Designing a minibinder against an Acinetobacter protein tyrosine phosphatase

The target was a protein tyrosine phosphatase from Acinetobacter sp. ANC 4558.

Target sequence: MLNDLRIALLLMSLSIFNIACADVHVERPIEWGTLIHKTNNFYRVSSSVYRSKQPSKEFIPLLKQHNIDIILNLRVSNKDKILFKDLPFQLKHVPIRTYAMSKENLLDVMKVIQDAHQQNKNVLIHCYHGSDRTGATIAMYRIIFENWSTENALHEMKTGGYGFHPIWSNLEKLFSPKNIKWIQQELSNPST

Starting binder sequence: DDDDDDEDDDDIFEDIFLRAHEDFRDTGGSREDIVEIFRRRAREHGISDDDIEELLKALLRFLR

In silico complex, binder last:
């Protein structure tokens, strides 16, 4: 009896110790964006899709290093036009106000990504912080082109370390099954 | 040409609003406090009162 109690206590302490020592690291899922440069909020999302905050002049060498072909600007401001003057980037501009982002905005940016994918081109997507408009765009990209669940795509958007601002409650509402289906249908039916 | 006049209104307003909201959360201030902080900061950036009030109409739905 006493030896059995000592053995039971040892086994319980070993179980607790093994749990603590086996310590489950909550790592970022391997499929989430891979950090390239923290200060620029610059991540590789996939083999051909990248995300960042508004680029600066000092950021240009890093964009070249990663073979960026297309720069998709989501800001109303079109600073990219001056910043990248005479540089070999294709500039795309879909102006979005964060508080008024729409399913039509999401469709427009999905069309840019679809066209880039068909041409085997690398695309950088950015807004001001690289967090909210960019995050909603990447979440829809995950759903449409990578077949992620809405739950997982929104989880990456909100918690992936990109600086998402939770005040923008309108952004999650864009991800209804109806809106996603509409975007999928419109992408199969390119506009003229 | 131009540089940052386009940074301008939309991103500056959103950034001012985000900072005012963060101050509210940190201090436990009221909705009226956020609005006054936003107005003050927007005026300091030279934004007209008409533009301030128009943008507040759009942004107030995010306050609780």
């Amino acid at each position: 009896m006493l030896n059995d109690l000592r053995i039971a206590l040892l086994l319980m302490s070993l179980s607790i110790f093994n749990i603590a020592c086996a310590d489950v690291h909550v790592e970022r899922p391997i499929e989430w964006g891979t950090l390239i440069h923290k200060t620029n909020n610059f991540y590789r999302v996939s083999s051909s899709v990248y995300r960042s905050k508004q680029p600066s002049k000092e950021f240009i060498p890093l964009l070249k290093q990663h073979n960026i072909d297309i720069i998709l600007n989501l800001r109303v401001s079109n600073k990219d036009k001056i910043l990248f003057k005479d540089l070999p980037f294709q500039l795309k501009h879909v102006p979005i106000r964060t508080y008024a982002m729409s399913k039509e905005n999401l469709l427009d940016v999905m069309k840019v990504i679809q066209d880039a994918h068909q041409q085997n081109k690398n695309v950088l997507i950015h807004c001001y912080h690289g967090s909210d408009r960019t995050g909603a765009t990447i979440a829809m990209y995950r759903i449409i082109f990578e077949n992620w669940s809405t739950e997982n795509a929104l989880h990456e958007m909100k918690t992936g370390g990109y600086g998402f601002h939770p005040i923008w409650s309108n952004l999650e509402k864009l991800f209804s099954p109806k809106n996603i289906k509409w975007i999928q249908q419109e992408l199969s039916n390119p506009s003229t | 040409d131009d540089d940052d006049d386009d940074e301008d209104d939309d991103d500056i307003f959103e950034d001012i609003f985000l900072r005012a909201h963060e101050d509210f959360r940190d201090t436990g201030g009221s909705r009226e406090d956020i609005v006054e902080i936003f107005r003050r900061r927007a005026r300091e950036h030279g934004i007209s009162d008409d533009d301030i009030e128009e943008l507040l109409k759009a942004l107030l739905r995010f306050l609780r």

Every structure and outcome here came from a model's prediction, not from an experiment.

Step 1. Two changes were made to the starting binder, the first reference: D6Y and F17L. Loop residue D6 had no stable partner, while F17, on helix 1, rested against target I167. The predicted outcome for binding was a large decline. The variant could not be placed reliably on the target, so no contacts explained the loss, and neither change could be blamed alone.

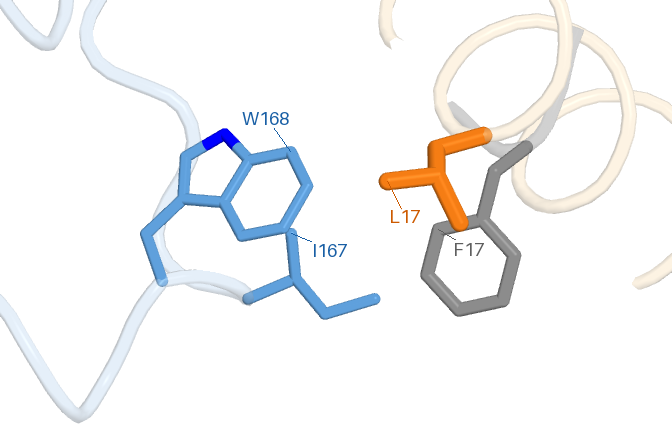
F17L is overlaid on the earlier design's pose, with the old side chain gray, the new one orange, and target I167 and W168 blue. Here and below, any dashes link polar atoms that lie close in one sampled model; the text goes by what most predictions agree on, which may be fewer bonds.

Step 2. F17I alone replaced the same ring beside target I167. The variant was predicted to bind less strongly. I17 met target W168 instead, and binder E14 gained a salt bridge to target R133, but helix 3 lost several contacts with target Y99 and W168. The shorter, branched side chain may have failed to reach I167 and shifted how the helices sat.

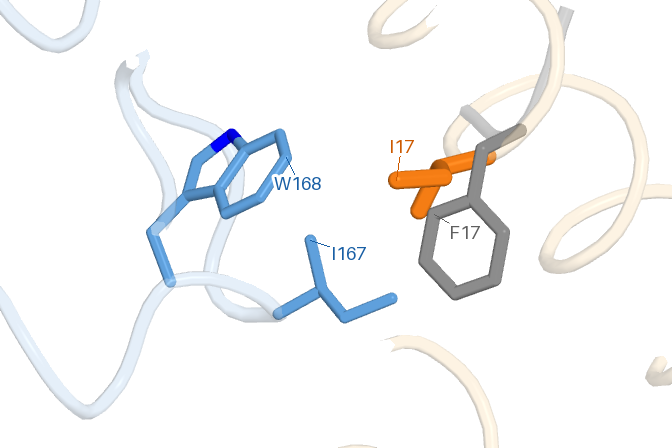
F17I is shown with target I167 and W168.

Step 3. E14L and L18Q altered helix 1. E14 had hydrogen-bonded to target T98, including its backbone, and lain against T98, Y99 and W168; L18 had touched target H165 and W168. The prediction: a far worse binder. No dependable pose emerged. Leucine's side chain cannot form hydrogen bonds and glutamine is polar beside those rings, so either change could have hurt.

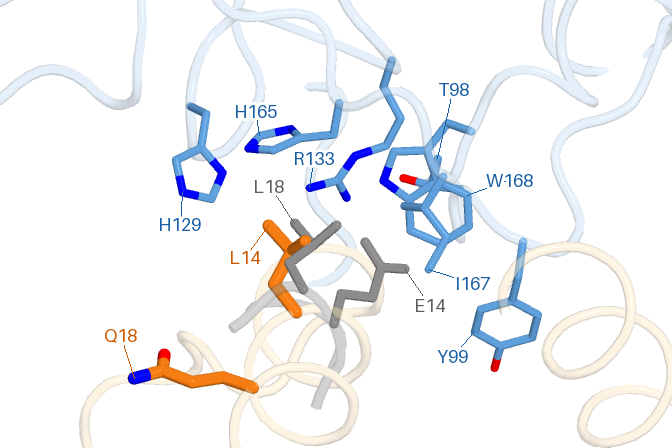
E14L and L18Q are shown with target residues including T98, Y99, H165 and W168.

Step 4. E7A, F17M and A58I came together. Loop residue E7 had grazed target S77 and K79, F17 had touched target I167, and A58, on helix 3, had met target Y99. Owing to these changes, the modelled complex strengthened, and the variant became the reference. A7 settled against target Y128, M17 spanned target I167 and W168, and I58 kept Y99, although binder L55 and L59 lost their contacts. Binder D6, D8 and E14 gained polar links to target K79, S77 and R133, respectively. A better nonpolar fit may have helped, but no change was isolated.

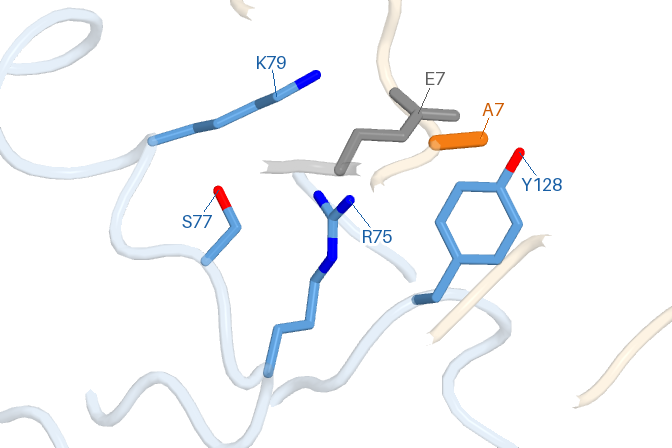
E7A is shown with target R75, S77, K79 and Y128.

Step 5. The change R25Q removed a helix 1 charge that had only brushed target P166. The predicted outcome for binding was essentially no change, and the reference stayed. Q25 found no lasting partner, suggesting that the arginine had contributed little.

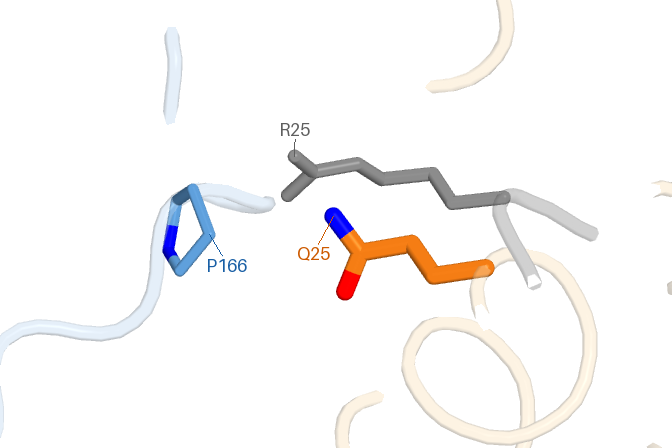
R25Q is shown near target P166.

Step 6. The changes were D3E, D6S and I58E. In the loop, D3 had skimmed target K79 and I82, and the backbone of D6 had hydrogen-bonded to target R75 and K79; I58 had leaned on target Y99. The variant was expected to bind less strongly. E3 had no regular contact, S6 kept only the K79 bond, and both E58 and binder M17 touched Y99. A carboxylate against that ring was one plausible cost, the lost R75 bond another.

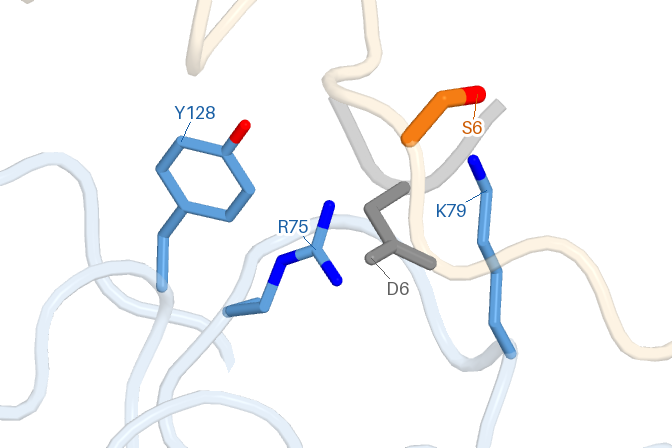
D6S is shown with target R75, K79 and Y128.

Step 7. F62M replaced a helix 3 ring nestled among target Y99, I167, W168 and N170. The computed result: little change in binding, so F62 stayed. M62 kept all but N170, while binder M17 lost target I167. A flexible nonpolar chain apparently filled much of the ring's role.

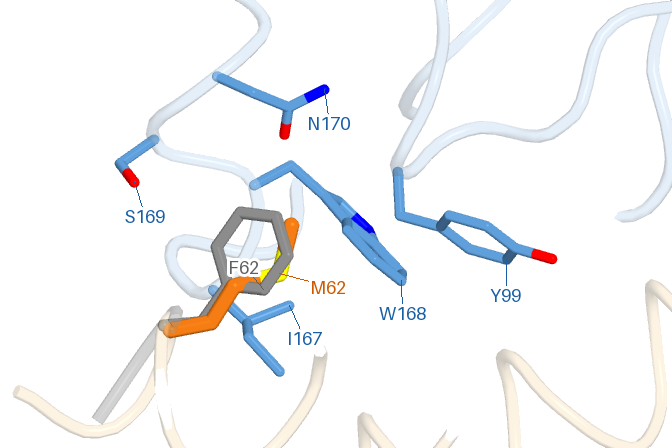
F62M is shown with target Y99, I167, W168, S169 and N170.

Step 8. D8Q, M17K and F62L were combined. Loop residue D8 had hydrogen-bonded to the backbone of target S77, M17 had covered target I167 and W168, and F62 had touched those two plus Y99 and N170. With these changes, the modelled complex weakened greatly. Its arrangement was too uncertain to read. Putting lysine's charge on a nonpolar patch was a likely penalty, though it was not tested alone.

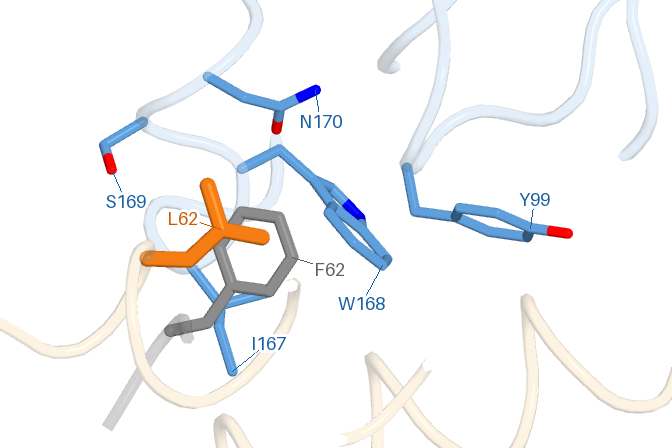
F62L is shown with target Y99, I167, W168, S169 and N170.

Step 9. Three changes were made: E14I, L18F and F62D. E14 had bonded to target T98 and R133, L18 had adjoined target H165 and W168, and F62 had covered the target's patch around Y99 and W168. The predicted outcome was a steep decline in binding. No trustworthy pose remained; lost polar bonds, crowding at binder position 18 and a buried charge at 62 were all possible causes.

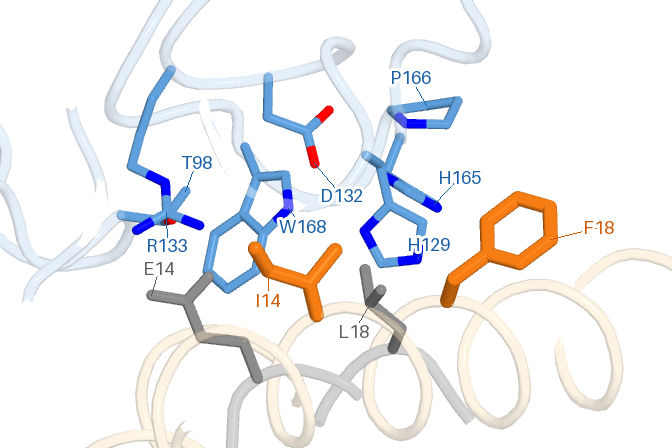
E14I and L18F are shown with target residues including T98, R133, H165 and W168.

Step 10. The changes were A7F, E14D and R61L. A7 had touched target Y128, E14 had engaged target T98, Y99, R133 and W168, and R61, on helix 3, had just reached target Y99. The variant was predicted to bind less strongly. F7 and L61 made no persistent contacts. D14 kept R133, W168 and one hydrogen bond to T98, but lost Y99 and the T98 backbone bond. Binder D8 and D15 also lost hydrogen bonds to target S77 and H129. Aspartate, one carbon shorter, may have lacked the reach, though the other changes could have contributed.

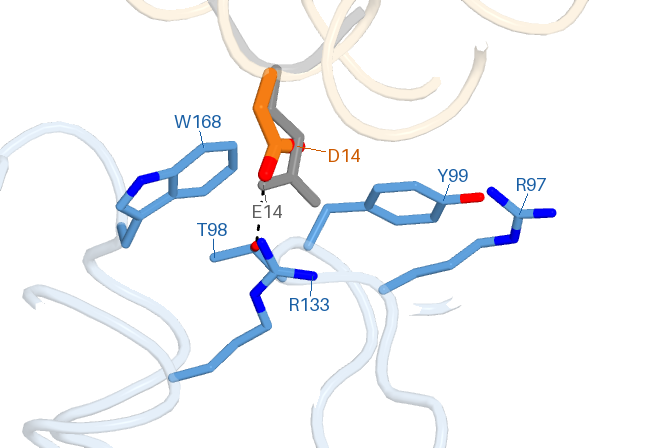
E14D is shown with target R97, T98, Y99, R133 and W168.

Step 11. A7L enlarged the loop side chain lying against target Y128. The prediction: a worse binder. L7 still touched Y128, so the contacts did not explain the drop. Possibly a small residue let the loop sit more comfortably, which would also fit the result with F7.

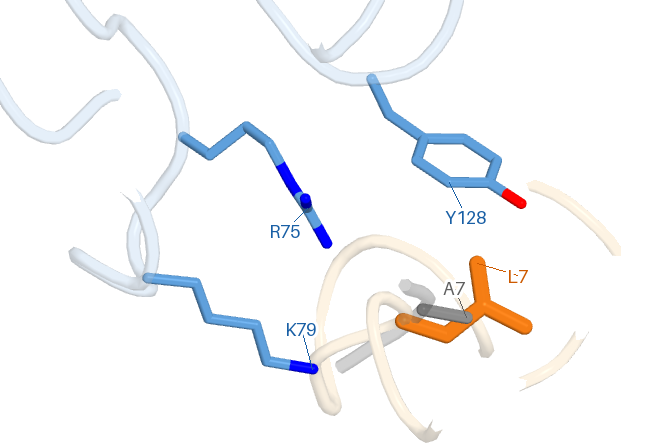
A7L is shown with target R75, K79 and Y128.

Step 12. L18I moved the branch point of the side chain beside target H165 and W168. Owing to this change, the predicted complex strengthened, and the variant became the reference. I18 had the same partners, so the gain perhaps came from a closer match of shape to those two rings.

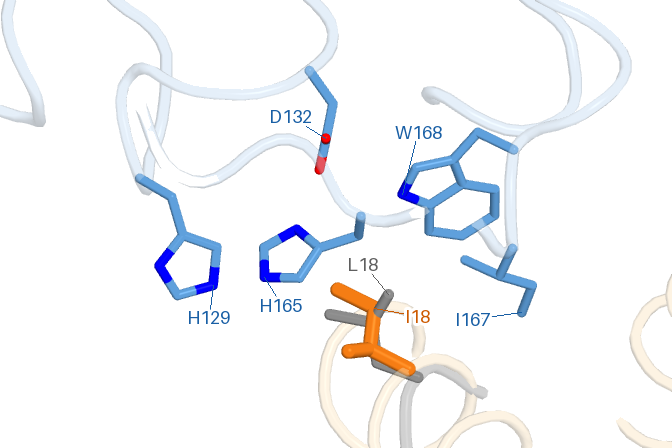
L18I is shown with target H129, D132, H165, I167 and W168.

Step 13. The binder received H21D, I58F and F62Y. H21, on helix 1, had rested on target P166 and I167, I58 on target Y99, and F62 on target Y99, I167, W168 and N170. The computed outcome for binding was a decline. D21 kept only I167, F58 kept Y99, and Y62 kept only N170. The added hydroxyl, or the bulkier neighbour F58, may have displaced that ring from the nonpolar patch.

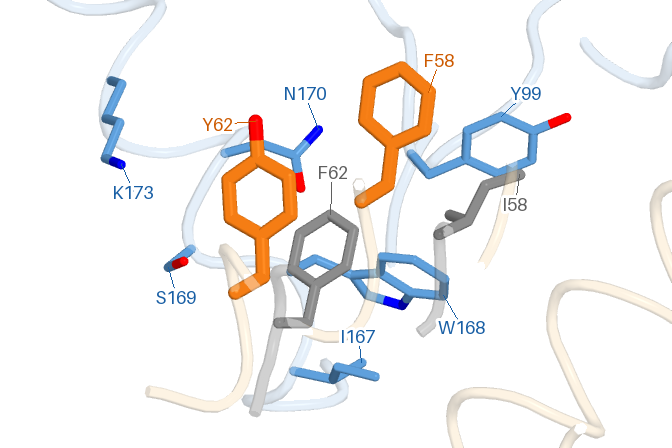
F62Y and I58F are shown with target residues including Y99, I167, W168 and N170.

Step 14. H21Y was paired with D33V. H21 had touched target P166 and I167, whereas D33, on helix 2, had no stable target contact. The variant was predicted to bind more strongly and became the reference. Y21 kept both partners, and V33 gained none. The larger ring plausibly covered those nonpolar residues better, but an indirect effect of V33 could not be excluded.

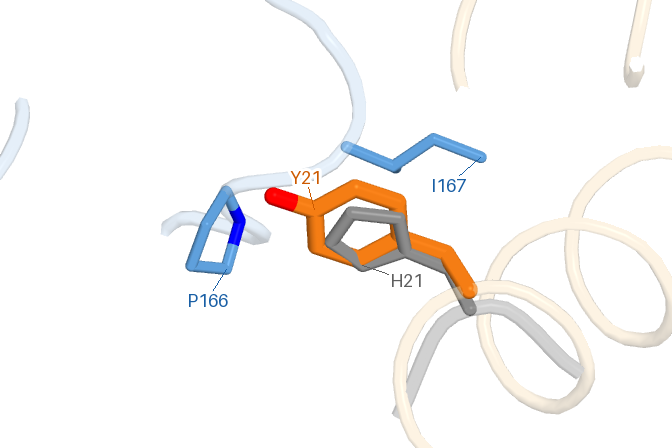
H21Y is shown with target P166 and I167.

Step 15. D9L and D26Q replaced two helix 1 aspartates that had no consistent hold on the target. The prediction: about the same binding, so the reference stood. Neither new residue engaged the target, suggesting that these charges mattered little.

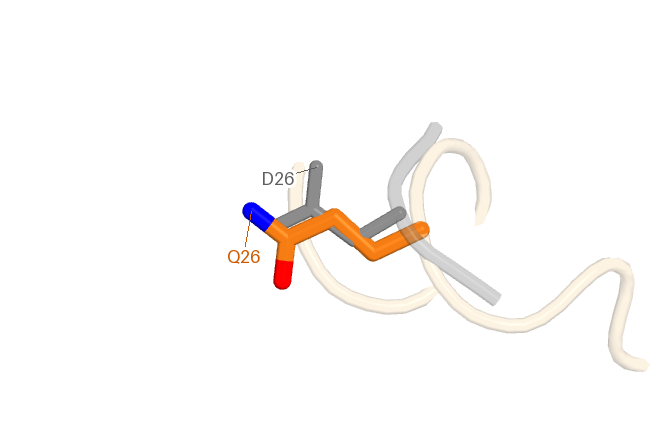
D26Q is shown, with no target residue near enough to draw.

Step 16. R64Q changed the binder's C-terminal residue, which had no lasting target partner. With this change, the modelled complex held together much as before, and the reference was kept. Q64 also stayed free, probably because this end lay outside the interface.

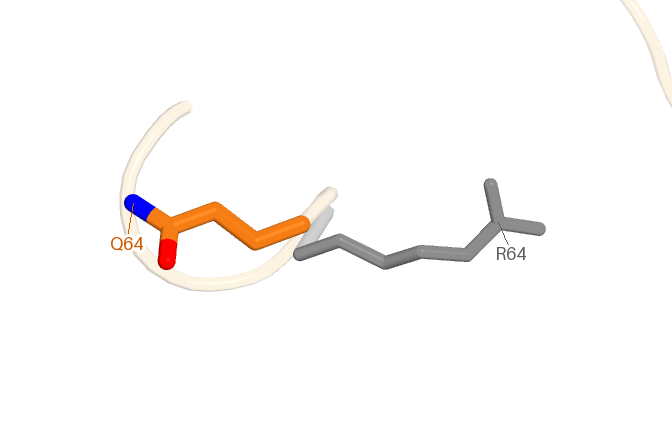
R64Q is shown, with no target residue near enough to draw.

The best design was the reference from step 14, carrying E7A, F17M, L18I, H21Y, D33V and A58I. It was predicted to bind far better than the start, and its interface was modelled with confidence.

Final binder sequence: DDDDDDADDDDIFEDIMIRAYEDFRDTGGSREVIVEIFRRRAREHGISDDDIEELLKILLRFLR

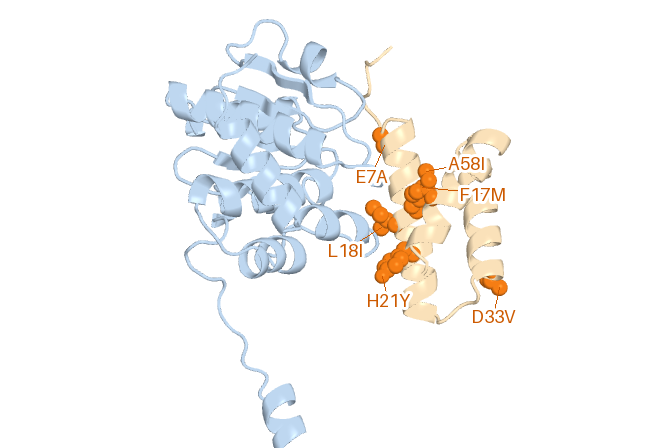
The whole final complex is shown with the target pale blue, the binder pale orange, and side chains that differ from the start as orange spheres.

Against this target, the predictions favored a polar anchor beside a nonpolar patch. Binder E14 hydrogen-bonded to target T98 and paired with R133, and every variant replacing it fared worse, though always alongside other changes. Binder D8 bonded to target S77. Binder D10, D11 and D15, never varied, engaged target R97, the R75 and R133 pair, and H129, respectively.

Over target Y99 and the stretch from H165 to W168, the predictions favored hydrophobic or aromatic binder side chains: isoleucine over leucine at 18, and phenylalanine or methionine at 62. M17, Y21 and I58 also suited this surface, and A7 suited target Y128, although their gains came only in combinations. The predictions argued against isoleucine at 17 and bulk at 7 and, less certainly, against charged or more polar replacements at 17, 18, 58 and 62. The changes tried at 9, 25, 26 and 64 made little predicted difference.